The target was the cobalamin biosynthesis protein CbiG from Burkholderiaceae: MNAPAALRLAVGIGCRRGVSADAIERAVRAALGAHGFGDIAIVASIDTKRNEAGLLGFCERHRLPLHFFSADEIAHAPRTTLSRHARKHLQVDGVCEPCALLAGNAHPLIVPKTIDCDVTVAIAPARRTFASAIR

The starting design was a 94-residue minibinder: MKKDIKVKVGPDGVVFKDSVNATFLIVVDSDEGVEEYYLPIVVSKRGGEYYAGGNLINPDADSLTDEEAEKVFLRYARKLAKAFKNGEDISKIQ

This is the structural model for those sequences.
Amino acid sequence: MNAPAALRLAVGIGCRRGVSADAIERAVRAALGAHGFGDIAIVASIDTKRNEAGLLGFCERHRLPLHFFSADEIAHAPRTTLSRHARKHLQVDGVCEPCALLAGNAHPLIVPKTIDCDVTVAIAPARRTFASAIR
Amino acid sequence: MKKDIKVKVGPDGVVFKDSVNATFLIVVDSDEGVEEYYLPIVVSKRGGEYYAGGNLINPDADSLTDEEAEKVFLRYARKLAKAFKNGEDISKIQ
């Protein structure tokens, strides 16, 4: 039976500095609803978060691919209305939706921005996903 | 039609105990211009076996077919798995 690979998900995450992996997991679970972590094809955030231990630990825990977008890439994403200056100063709140859309190669969002304390999450469909056993 | 595909590993790779994450940059150079894709790949080890997953990123680009992208994915997933299995520096993957 095909796994419901029919709907693979791209998860965009924004977070404050120093948030825990558990806080990120709680926020992601709330956004996922009935979907599971097995539906997630990609996690993405802004490149200023490349050294955030909570985000890295969350992705390690769930064995999820993780990609970082630059502020410029996020600024050119579909459906962002914030000015370049505002995006630079509001990046925690403004990054999860463009990251999900960019990473998923798709629109519309499945789950628009949700906020759980210091974590924001958005979910888009993920297209062009691949999987393989490696011998 | 006529295109050149080059791939290089990006700087954001992370090695964990039972998995490795890396993003590959794919540059497609054709007579219509240059397009760039990102291909994040995770390789995970479970029960002595290795599994790879990946996702091709660039929503506006059409210079790679799904077949071509899958071939790149398989090639670099295998390279990433080999480096991970052997404890090699993933930043050196060609």

The site centered on two target strands. The binder's fourth strand paired with the target backbone from F130 to I134, and its helix covered those two side chains. Its second and third strands lay against the target's P65 to H67, while the loop before its helix reached target N105 and R128. No experiment stands behind these structures or binding outcomes; all are predictions. Each step began from the parent sequence, the best design so far, and swaps were kept only when they ranked higher.

The first swap, A77Y, enlarged a helix residue that grazed target I134. It was predicted to bind worse. The tyrosine hydrogen-bonded to target S132 and leaned on I134, but binder A52 and A81 lost I134, suggesting that the ring displaced useful packing.

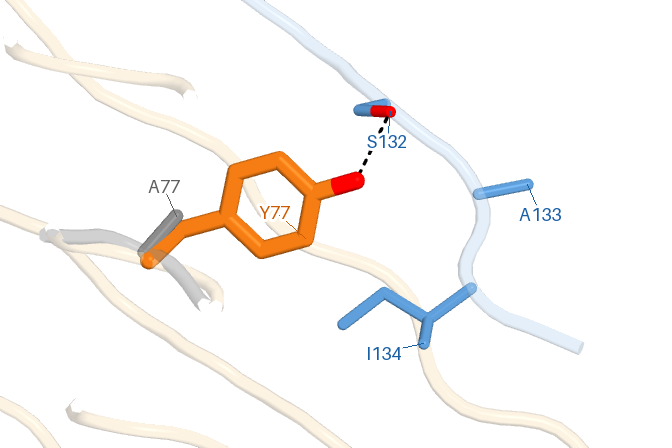
A77Y is shown with the old side chain gray, the new one orange, and target S132, A133 and I134 blue. In every panel, a dashed line is a polar contact in that particular model; the text follows the consensus of the predictions, so the two can differ.

D18G removed a loop aspartate's salt bridge to target R63. The ranking hardly moved. Glycine made no lasting contact, so the bridge seemed dispensable.

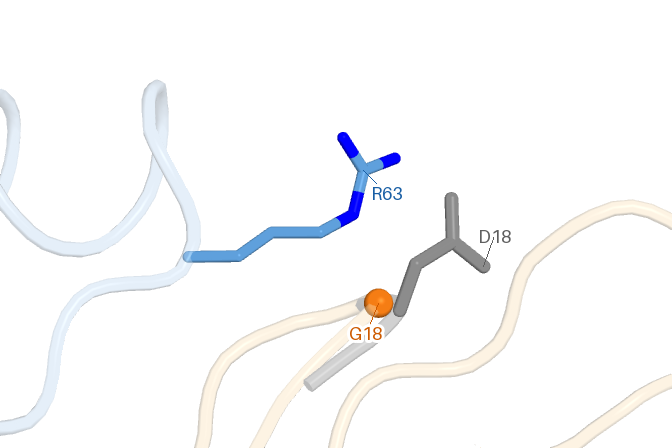
D18G is shown beside target R63.

In the second strand, N21H replaced an asparagine that hydrogen-bonded to the target backbone at L64 and L66 and touched P65. This was computed to be unfavorable. Histidine kept only the L64 bond; the smaller amide probably fitted that backbone edge better.

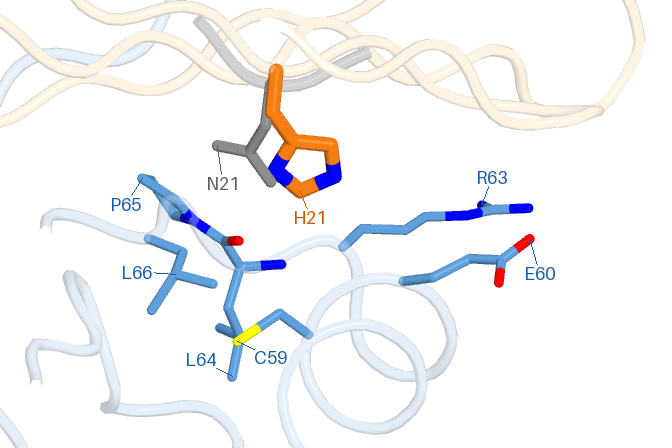
N21H is shown with target L64, P65 and L66.

D18W and Y50L together changed the partner of target R63 and a fourth-strand residue paired with the backbone of target I134. The variant ranked far lower. It could not be placed reliably on the target, leaving no contacts to interpret.

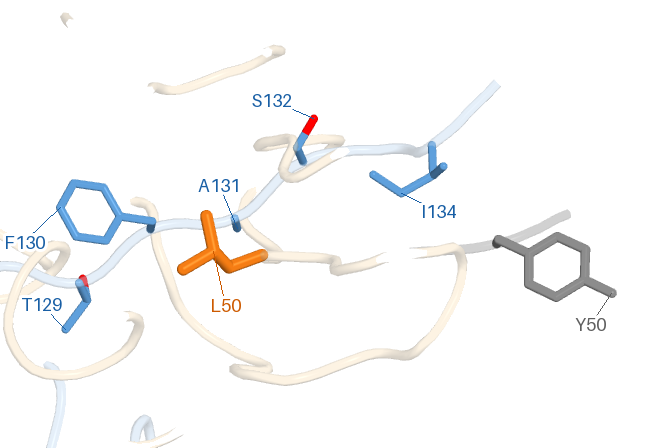
Y50L is overlaid on the parent pose, with target S132 and I134.

D18Y alone exchanged the same salt-bridging aspartate for tyrosine. Predicted binding was far worse, and the pose was again uncertain. Since glycine had been tolerated, aromatic bulk was a likelier problem than lost charge.

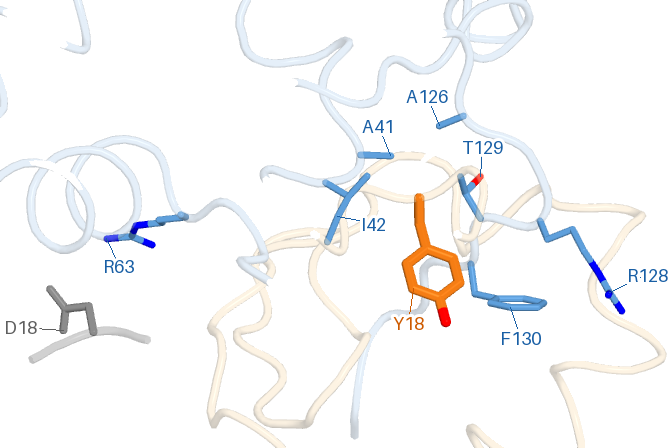
D18Y is overlaid on the parent pose, with target residues including R63.

T23I and P40V altered the second and third strands, where threonine hydrogen-bonded to target H67 and proline touched target I42 and H67. The pair ranked lower. Packing persisted, but the H67 bond disappeared, as did binder N21's bond to target L64. Those losses may have outweighed a new salt bridge from binder D60 to target R79, though neither swap was tested alone.

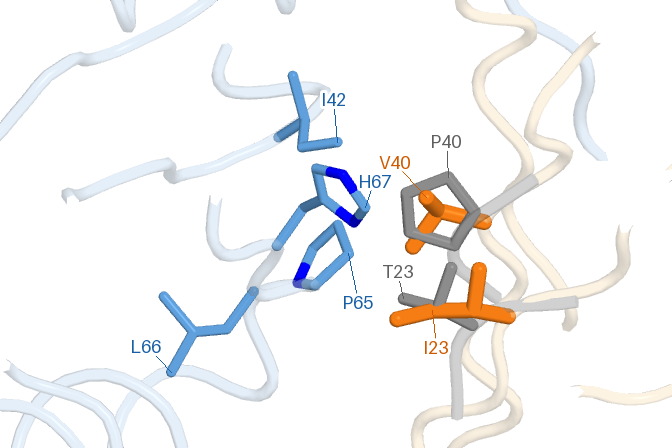
T23I and P40V are shown with target I42 and H67.

Y38L replaced a third-strand tyrosine contacting target H67 and E73, while N58S changed a loop residue with a backbone hydrogen bond to target N105. The result was computed to be neutral. The H67 contact and position 58's bond survived, suggesting that reaching E73 mattered little.

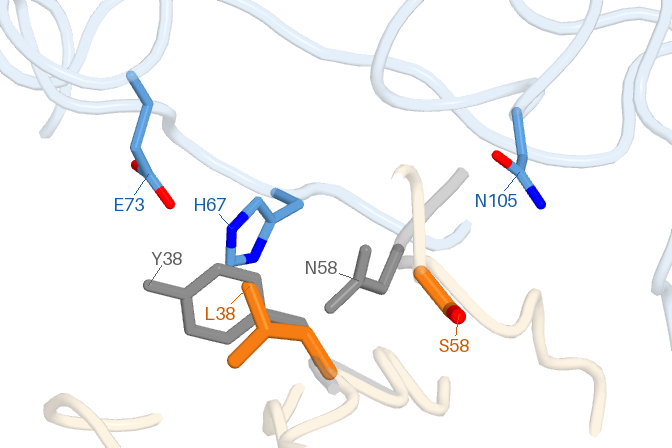
Y38L and N58S are shown with target H67, E73 and N105.

L74A trimmed a helix residue that only brushed target S132. Predicted binding stayed about the same. Alanine had no steady partner, consistent with a peripheral position.

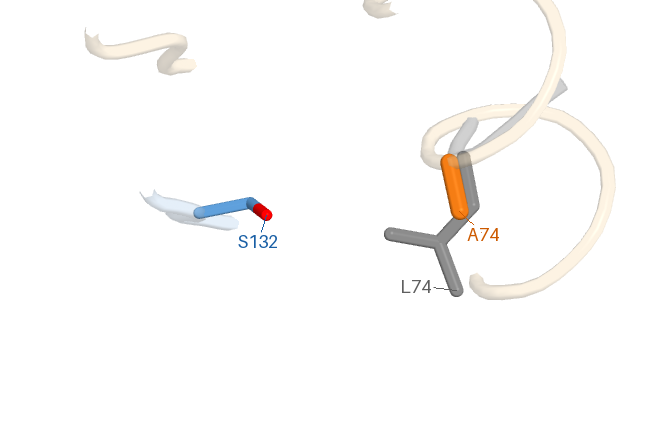
L74A is shown near target S132.

T23N changed the second-strand threonine that rested against and hydrogen-bonded to target H67. It ranked higher and became the parent sequence. Asparagine retained the bond, and binder V42 gained contact with target R63 and L64, although binder D18 lost its salt bridge. The amide may have satisfied H67 while letting the sheet settle differently.

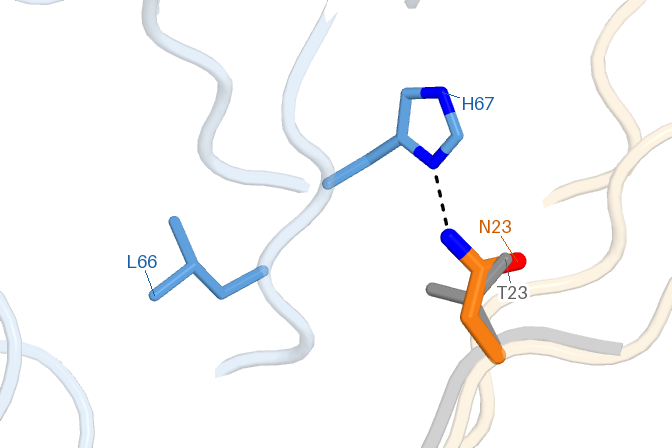
T23N is shown with target L66 and H67.

Next came G53A, at a fourth-strand position skimming target P65, F130 and A131, and P59A, at a loop proline against target N105. The combination was computed to be favorable, and both swaps were kept. Binder A53 remained marginal, but A59 now also touched target R128, and binder T65 gained a backbone hydrogen bond to that arginine. A freer loop or a steadier strand could have explained the gain.

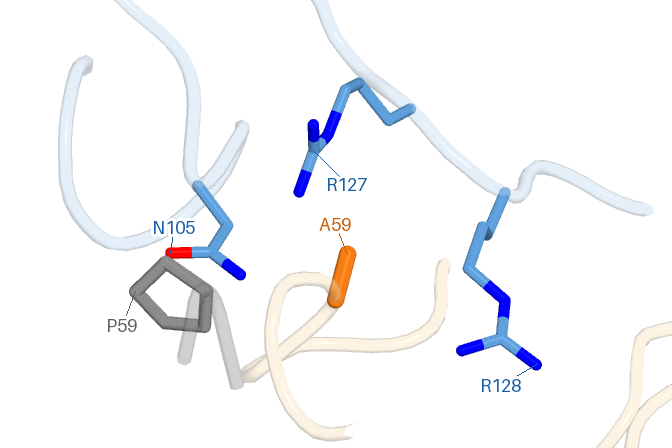
P59A is shown with target N105, R127 and R128, the earlier binder overlaid on the new pose.

N55Q lengthened a fourth-strand amide that lay on target I42 and hydrogen-bonded to the backbone of target A103. The variant was predicted to bind better and was carried forward. Glutamine kept both contacts and added a bond to the target backbone at R127, probably thanks to its extra reach. Binder L56 and N58 also regained bonds to target N105.

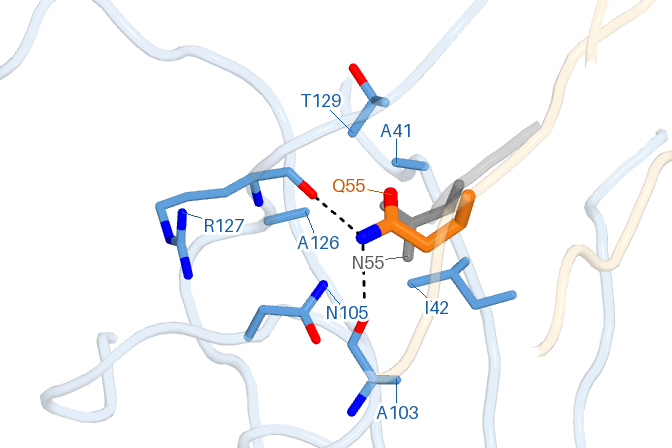
N55Q is shown with target I42, A103 and R127.

R46D reversed a third-strand positive charge beside target R63, and A69V enlarged a helix residue on target F130. Together they left the ranking essentially unchanged. Valine still met F130, but aspartate found no stable partner, so any relief of repulsion came without a new salt bridge.

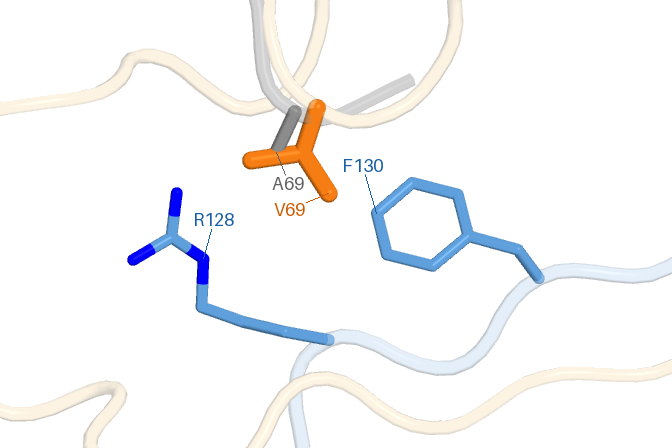
A69V is shown with target R128 and F130.

F16G removed a loop ring lying on target L56 and E60, while V42N changed a third-strand contact with target R63, L64 and P65. The computed effect was negligible. Asparagine kept valine's partners, and a new backbone hydrogen bond between binder K17 and target E60 perhaps offset the missing ring.

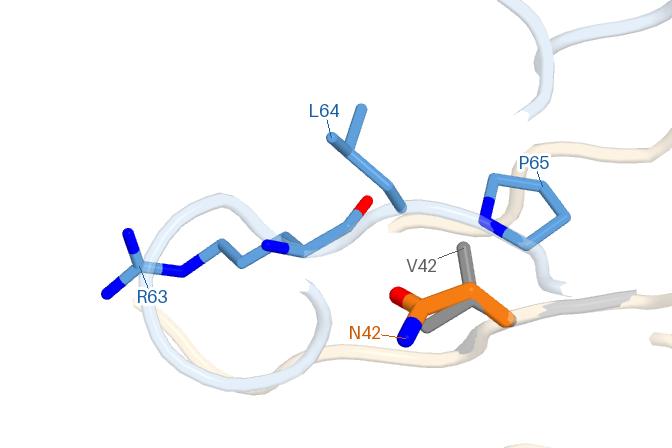
V42N is shown with target R63, L64 and P65.

A53M extended the fourth-strand alanine that lightly touched target P65, F130 and A131. It ranked level with the parent sequence. Methionine nestled against target L64 and P65, but binder T65 lost its bond to target R128, possibly an even trade.

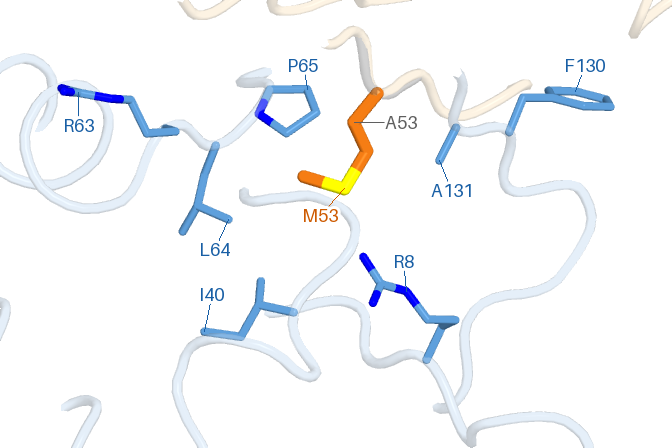
A53M is shown with target L64, P65 and F130.

E49H changed a fourth-strand residue without a steady partner. It came with L56S, at a loop leucine that lay against target R128 and made backbone hydrogen bonds to it and target N105. The pair was predicted to bind far worse. No trustworthy pose emerged; losing the leucine was a plausible cause, but it was not isolated.

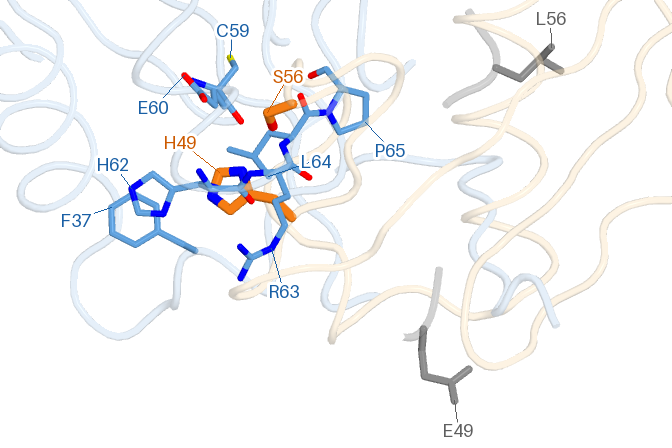
E49H and L56S are overlaid on the parent pose, with target residues including E60, R63 and P65.

F16L altered the loop contact with target L56 and E60, and G54N added a side chain where the fourth strand paired with target F130. This was computed to be strongly unfavorable. Leucine lost E60, and binder V42 lost target R63, yet asparagine kept the pairing and added contacts with F130. The contacts did not explain so large a drop, although the earlier tolerance of F16G cast suspicion on position 54.

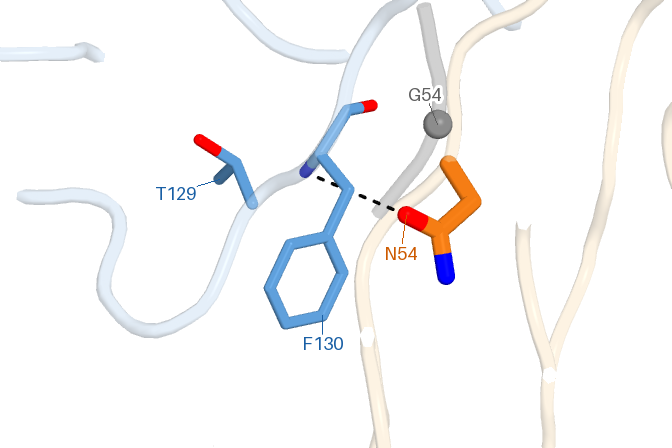
G54N is shown with target T129 and F130.

Y51R replaced a fourth-strand tyrosine resting on target A133. There was little change in predicted binding. Arginine only grazed the target, suggesting that this side chain contributed little.

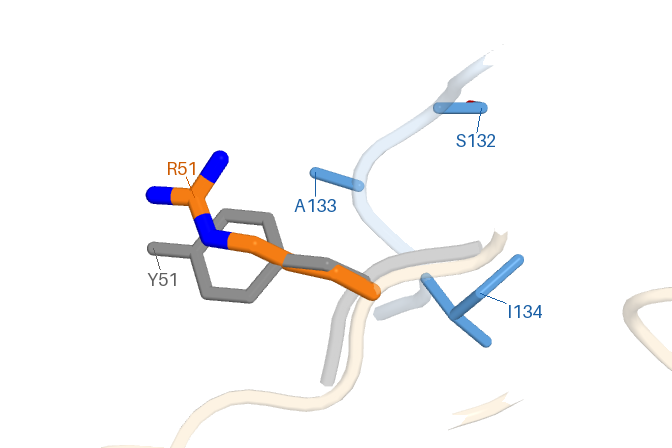
Y51R is shown with target S132, A133 and I134.

Q55T shortened the fourth-strand glutamine that covered target I42 and bridged the target backbone at A103 and R127. It ranked lower. Threonine touched target I42 and T129 and bonded to the backbone of target A41, apparently a poor substitute for the longer bridge.

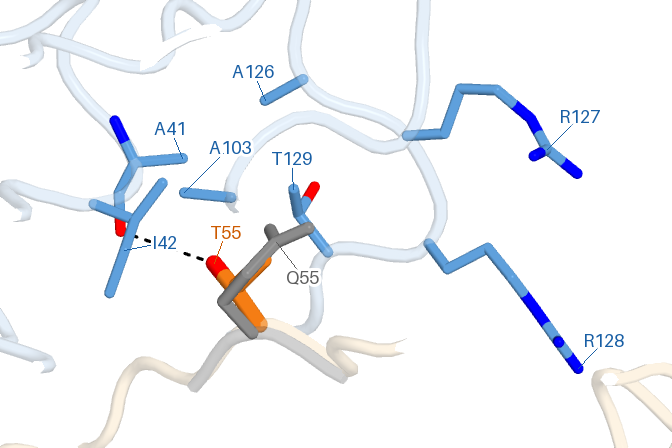
Q55T is shown with target A41, I42, A103 and R127.

The best design carried T23N, G53A, N55Q and P59A, had a confidently modelled interface, and ranked far higher than the start: MKKDIKVKVGPDGVVFKDSVNANFLIVVDSDEGVEEYYLPIVVSKRGGEYYAAGQLINADADSLTDEEAEKVFLRYARKLAKAFKNGEDISKIQ

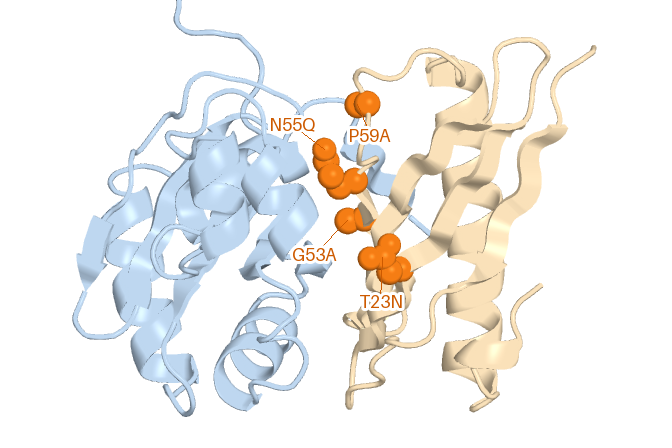
The final complex is shown with the target pale blue, the binder pale orange and the changed side chains as orange spheres.

Overall, the predictions favored a binder that paired positions 50, 52 and 54 with the target's F130 to I134 backbone and covered that stretch with helix residues, including compact A69 and A81 and aromatic F73. They favored amides at the polar contacts: asparagine at binder position 21 for the target backbone, asparagine at 23 for target H67, and glutamine at 55 to span target A103 and R127. The preferred loop kept binder L56 against target R128 and binder I57 against target H67, F69 and A103. Alanines at 53 and 59 were supported only as a pair.

The predictions argued against aromatic bulk at binder positions 18 and 77, histidine at 21 and threonine at 55. Paired swaps also counselled caution about replacing G54, making position 56 small and polar, or making 23 hydrophobic. Extra contacts alone did not ensure better predicted binding; the favored changes were modest ones that preserved the strand pairing.